User: The target is a helix-turn-helix domain-containing protein from Rhodobacterales.

Target sequence: MTRTIRSDGLLALGRAIAEIRNSRGMSQRQFADSLGCSYTFLAKIELGVRRLDVVEFVALARAMDVEAAELLAKIQEATPLTQKILPGKHDAKP

Starting minibinder: SNGLSKKDQDELDRKFERINVEARRRRDALGKSGTEEEWEALVRDFERAFSEFEADVERRERAAQ

The predicted pose of the binder on its target:
Amino acid sequence: MTRTIRSDGLLALGRAIAEIRNSRGMSQRQFADSLGCSYTFLAKIELGVRRLDVVEFVALARAMDVEAAELLAKIQEATPLTQKILPGKHDAKP
Amino acid sequence: SNGLSKKDQDELDRKFERINVEARRRRDALGKSGTEEEWEALVRDFERAFSEFEADVERRERAAQ
Repeated sequence: MTRTIRSDGLLALGRAIAEIRNSRGMSQRQFADSLGCSYTFLAKIELGVRRLDVVEFVALARAMDVEAAELLAKIQEATPLTQKILPGKHDAKP
Repeated sequence: SNGLSKKDQDELDRKFERINVEARRRRDALGKSGTEEEWEALVRDFERAFSEFEADVERRERAAQ
């Protein structure tokens, strides 16, 4: 089972998505409807508690009509240089 | 044939808002001093709360058929 680890990058992504939604004057329900996804899915992403694989990320950016590279830059800016590839994975050791 | 009644929609909207308010509050509180274990418990709690909410939506939608 995949677990979500606290990530400054995911938190920054969630804030960026919420800012875009708010700039469009939409509730989470309205925004999720416009994107074609469930609003609990959107809520988890905005909270920074749901991981996205790179394909989900591209699809989300396209559905939002924003440049994926610009959205990714916000994740990159917030991700500390010390971020580990496998942070806090309890079953990653031999 | 229609989706949920206005009463059901209003109740679900309030329930959803309560879940989100609590989630943001707990997330922000942990962001300064939370352990990995505390973060994992928070995520697990919210996943459960959102799953239960989705089940409630589906149950009400079926009852409206």

All structures and binding outcomes here come from computation, not measurement.

What happens when the binder gets W to S at position 39 and E to M at position 40?

Reply: Predicted binding is greatly reduced, and the binder has no reliable placement. In the starting design, W39 on helix 2 lies against the target's I5, R6 and V49 and hydrogen bonds to the T4 backbone, while E40 makes no lasting contact. Losing the large ring is the likelier cause, though the two mutations are not separated.

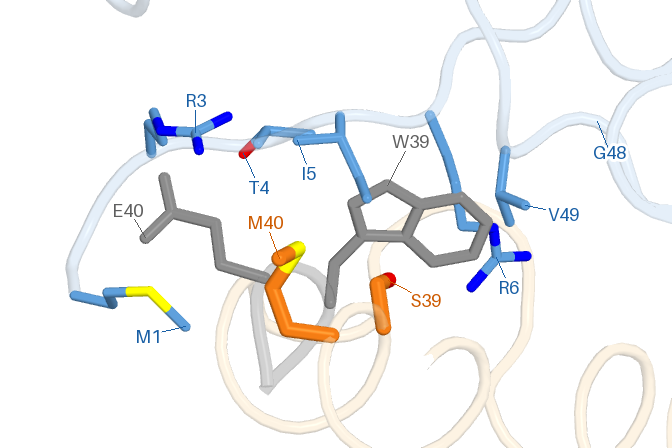
W to S at 39 and E to M at 40 near target T4, I5, R6 and V49, with old side chains gray, new ones orange and target residues blue. The close-ups each come from a single predicted structure, whose polar contacts are dashed; only those that persist from model to model count as bonds in the text.

User: What about E to Q at position 40 with V to T at position 43?

Reply: This pair reduces predicted binding. The binder's V43 sits against target T4 and V49, whereas T43 only grazes V49, and Q40 just brushes T2 and T4. Binder W39 also loses its T4 hydrogen bond and its V49 contact. A hydroxyl may suit this nonpolar spot poorly, but either mutation could be responsible.

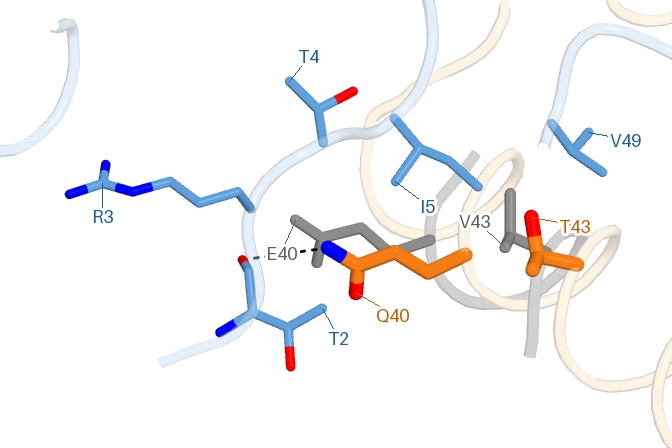
V to T at 43 and E to Q at 40, with target T2, T4 and V49.

User: And A to G at position 23?

Reply: Predicted binding is improved, and this variant becomes the running best. A23 on helix 1 rests on target L47, which glycine hardly reaches, and the hydrogen bond from binder W39 to T4 disappears. Those losses don't explain a gain. Perhaps removing the methyl group lets the helix settle differently.

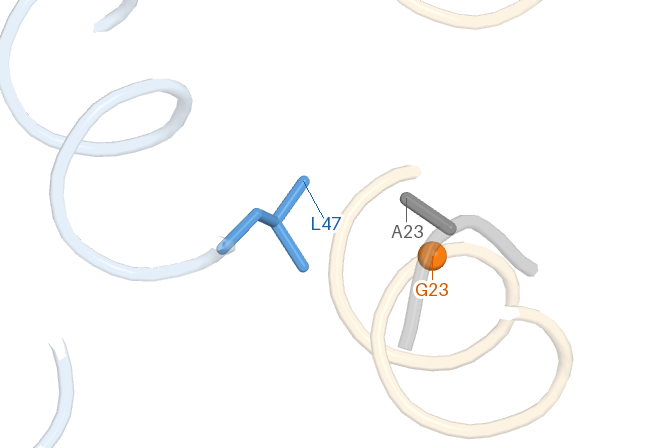
A to G at 23, beside target L47.

User: With G23 in place, what does R to W at position 27 do?

Reply: It sharply reduces predicted binding, leaving no dependable binding pose. R27 on helix 1 lies along target L11 and L47 and hydrogen bonds to the backbone of E46 and L47, at the end of a target helix. Arginine is well suited to exposed carbonyls at such helix ends, and a rigid tryptophan probably cannot match its reach or bonding.

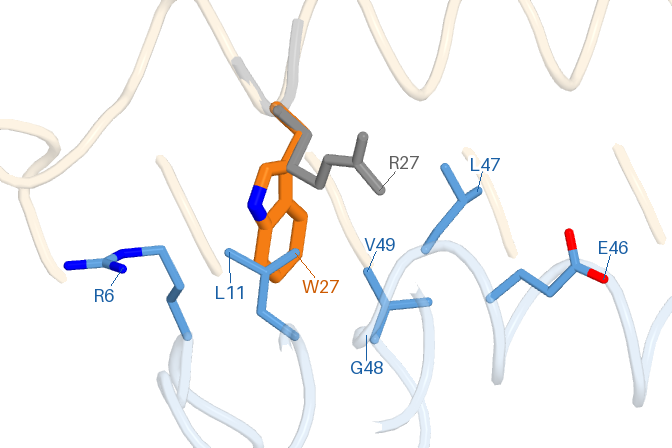
R to W at 27, with target L11, E46 and L47.

User: How does R to M at position 24 fare?

Reply: Predicted binding is reduced. R24 on helix 1 only skims target L47, and methionine packs against it more fully, but binder E40 loses its contact with target R3. The extra nonpolar contact brings no net benefit, so arginine may contribute something beyond direct packing.

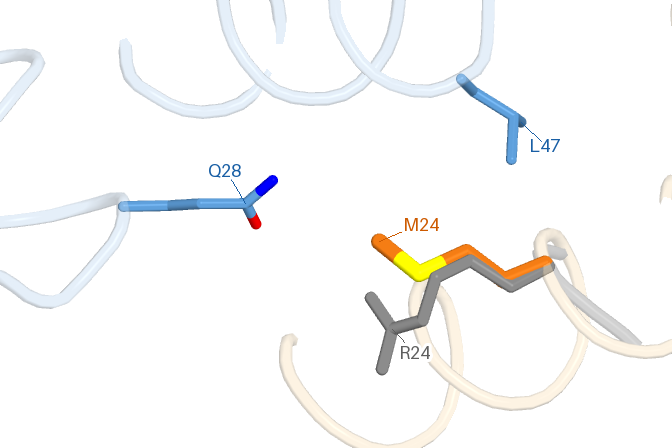
R to M at 24, near target Q28 and L47.

User: Suppose it is N to A at position 20 with R to Y at position 24.

Reply: The result is reduced predicted binding. Binder N20 hydrogen bonds to target Q28, which alanine only brushes. Y24 forms hydrogen bonds to Q28 and E46 and lies against E46 and L47, while binder D13 gains packing on R29. The richer contacts don't account for the decline, and neither mutation can be singled out.

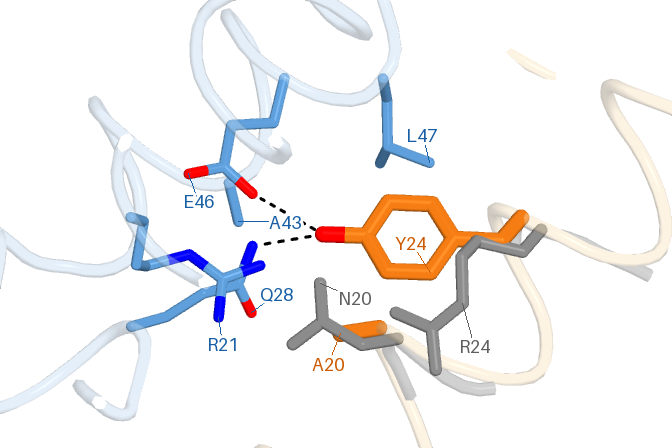
R to Y at 24 and N to A at 20, with target Q28, E46 and L47.

User: What comes of R to H at position 27 and V to L at position 43?

Reply: Predicted binding is heavily reduced, with no trustworthy placement for the binder. Histidine is probably too short to make R27's hydrogen bonds to the target's E46 and L47 backbone, and leucine may crowd the spot where V43 meets T4 and V49. The shares are unknown, though the tryptophan variant also points to a need for arginine at 27.

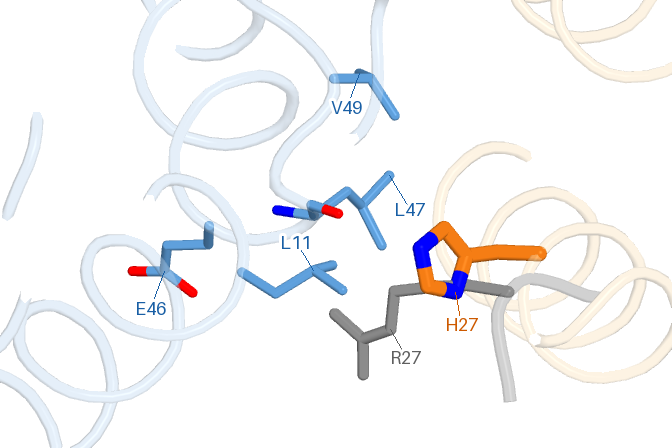
R to H at 27, with target L11, E46, L47 and V49.

User: What is the effect of D to E at position 56?

Reply: It improves predicted binding, so E56 joins G23 in the running best. Neither residue at this helix 2 position holds a contact with the target. Elsewhere, binder L42 gains packing on target V49 and binder E40 leaves R3. Glutamate favors helices more than aspartate does, so the benefit may be indirect.

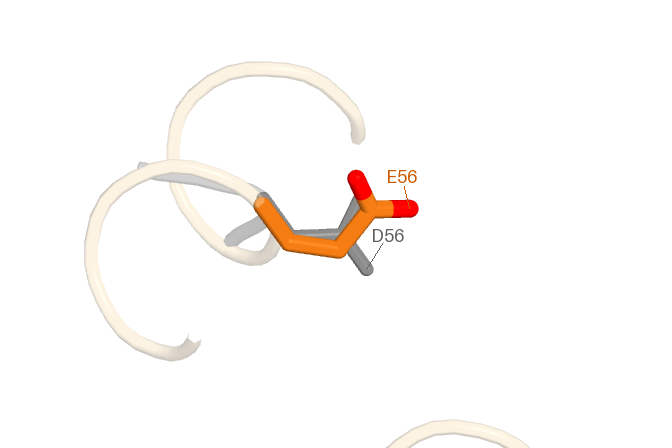
D to E at 56, with no target residue close enough to draw.

User: How about F to Y at position 16?

Reply: Predicted binding is strongly reduced. F16 on helix 1 nestles among target Q28, Y39, T40 and A43. Tyrosine keeps Q28 and Y39 and reaches R29, but loses T40 and A43. Binder F46 picks up A43 and K44, while R27 loses its bond to E46, L42 leaves V49 and F50 leaves K44. The pocket seems to have no room for the hydroxyl, and the disturbance spreads.

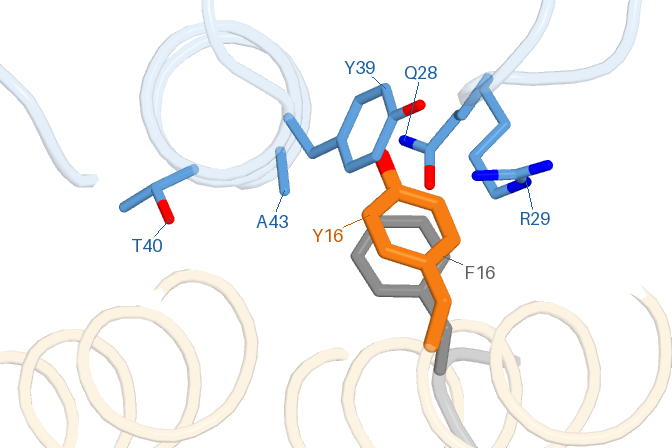
F to Y at 16, among target Q28, R29, Y39, T40 and A43.

User: And K to R at position 15?

Reply: Predicted binding is essentially unchanged, and the running best keeps K15. Neither side chain at this helix 1 position engages the target steadily, and the positive charge is preserved.

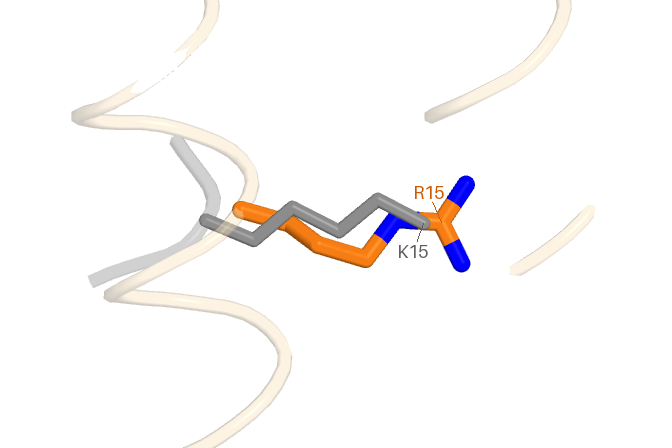
K to R at 15, with no target residue within drawing range.

User: What do W to Y at position 39 and F to N at position 53 do together?

Reply: They reduce predicted binding severely, and no convincing pose remains. In the running best, W39 lies against target R6 and L11, and F53 against target Y39. Shrinking one ring and replacing the other with a small polar group plausibly loosens helix 2 at both ends, though their separate effects are unknown.

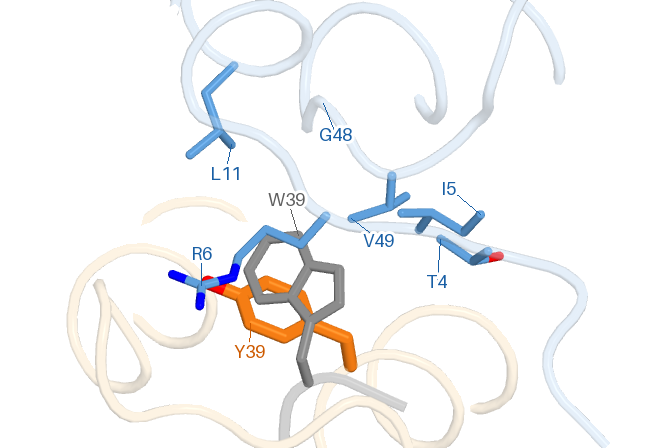
W to Y at 39, with target residues including R6, L11 and V49.

User: What happens with R to N at position 24?

Reply: There is a large reduction in predicted binding. Asparagine skims target L47 just as arginine does, and binder L42 loses target V49, which hardly explains so big a drop. Every replacement at 24 removes a positive charge, which may matter near target E46, and asparagine's poor fit in helices could add to the cost.

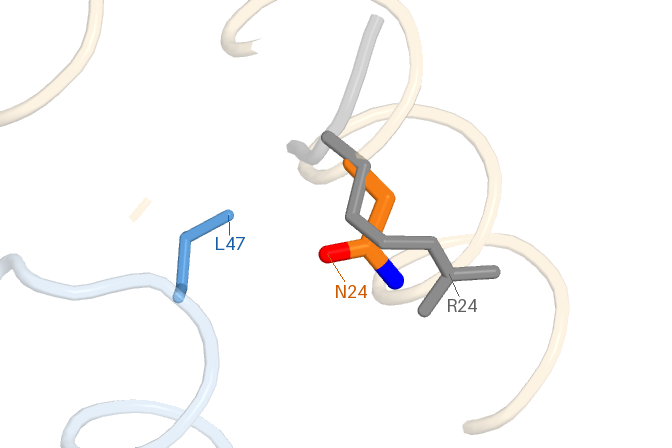
R to N at 24, beside target L47.

User: What about K to R at position 32 with E to D at position 54?

Reply: Predicted binding is reduced. K32, in the binder's loop, lightly touches target R6 and D8. Arginine forms a salt bridge with D8 but brings its charge close to R6. D54 keeps the hydrogen bond and packing that E54 has with target T40, while binder L42 loses V49. Repulsion may offset the new bridge, but the shorter acid could also contribute.

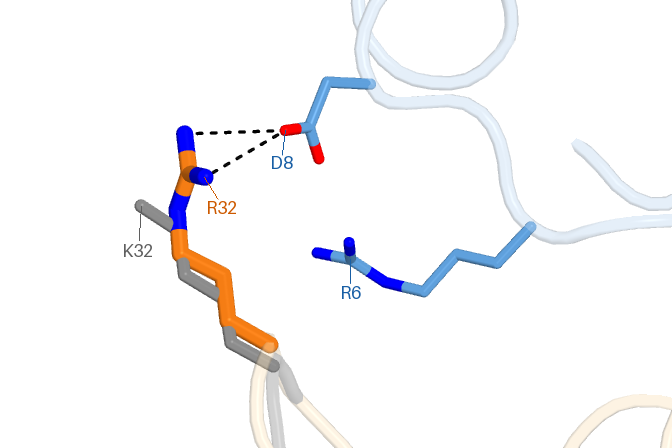
K to R at 32, with target R6 and D8.

User: How does F to L at position 53 do?

Reply: It reduces predicted binding. Leucine does not hold the contact that F53 makes with target Y39, and the binder shifts. Its F50 moves onto Y39 and its F46 onto A43 and K44, while F16 loses Q28, T40 and A43. The ring at 53 appears to help keep F16 seated.

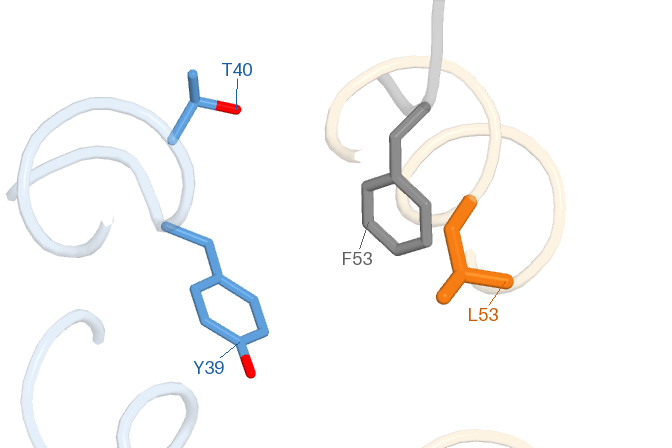
F to L at 53, near target Y39 and T40.

User: And E to D at position 47?

Reply: Predicted binding stays about the same, so E47 remains. Both acids form a salt bridge from helix 2 to target K44, whose flexible side chain can presumably adjust to either length.

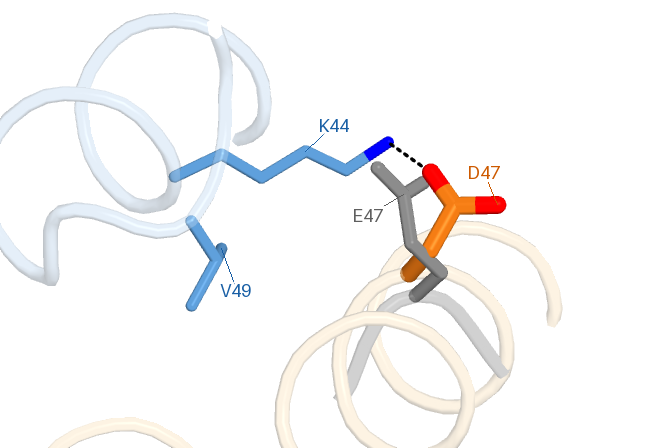
E to D at 47, with target K44 and V49.

User: What follows from N to V at position 20 and F to T at position 46?

Reply: Predicted binding is improved, and both mutations enter the running best. V20 gives up asparagine's hydrogen bond to target Q28 and lightly touches Q28, A43 and L47. On helix 2, F46 rests on target L47, whereas T46 rests on V49. A nonpolar residue at 20 and less bulk at 46 may fit this surface better, but neither can be credited alone.

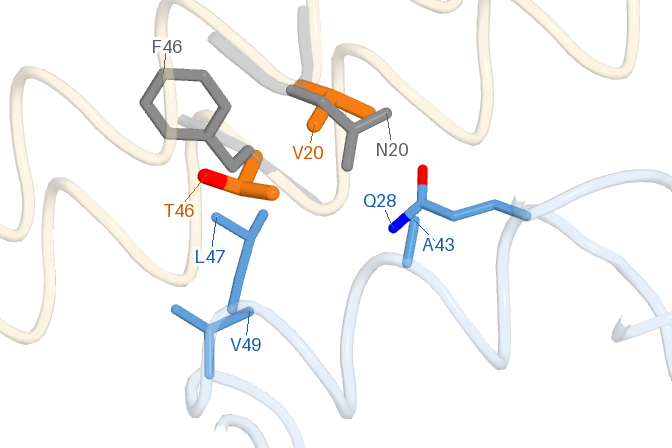
N to V at 20 and F to T at 46, with target Q28, A43, L47 and V49.

User: What does F to L at position 16 do?

Reply: Predicted binding is greatly reduced. Of F16's target partners, leucine keeps Y39 and loses Q28, T40 and A43. Binder D13 gains packing on R29 and F50 on L47, but L42 leaves V49 and F53 leaves Y39. Taken with the tyrosine variant, this suggests a pocket that needs a full ring without a polar tip.

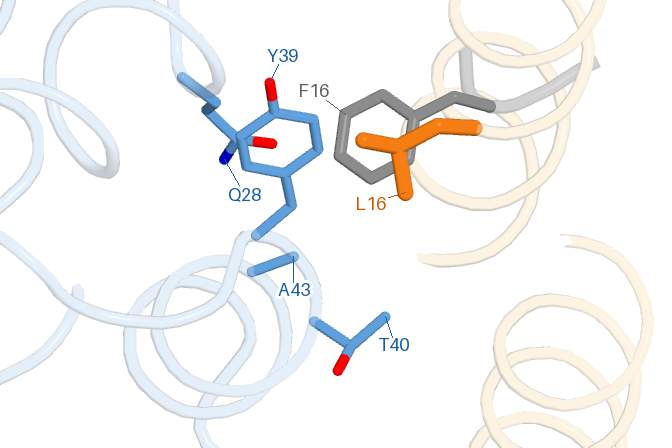
F to L at 16, among target Q28, Y39, T40 and A43.

User: Which design is best overall?

Reply: It carries V20, G23, T46 and E56. Its predicted binding is greatly improved over the start, and its modelled interface is confident.

Final sequence: SNGLSKKDQDELDRKFERIVVEGRRRRDALGKSGTEEEWEALVRDTERAFSEFEAEVERRERAAQ

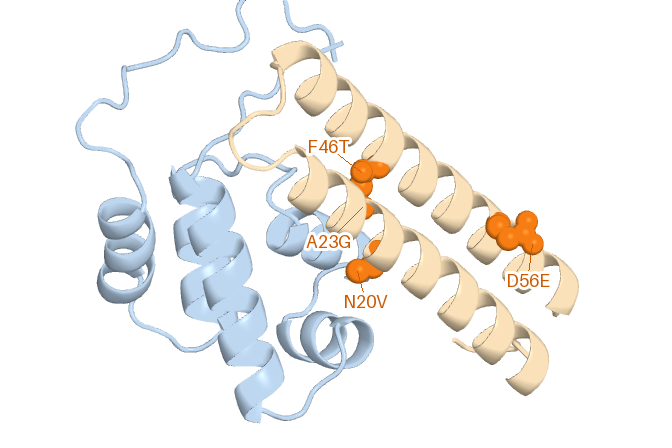
The final complex, with the target pale blue, the binder pale orange and side chains that differ from the start as orange spheres.

User: What does this target want from a binder?

Reply: The predictions favor phenylalanines on the target's helical face: F16 among Q28, Y39, T40 and A43, F53 against Y39 and T40, and F50, never varied, on T40, A43 and K44. They also favor arginine at 27, bonding to the backbone of target E46 and L47. Toward the target's N-terminus, binder W39 covers I5 and R6, while L42, V43 and T46 gather around V49. The support for W39 and V43 comes only from paired mutations.

Acidic binder residues complete the modelled interface, with D13 meeting R29, E36 meeting R3, E54 meeting T40, and either acid at 47 meeting K44. Glycine at 23, glutamate at 56, arginine at 24 and the V20 and T46 pair are favored despite limited direct contact.

The predictions argue against a hydroxyl or a smaller side chain at 16, losing the ring at 53, and replacing R24 or R27. Added contacts, such as those from methionine or tyrosine at 24, do not by themselves mean better predicted binding.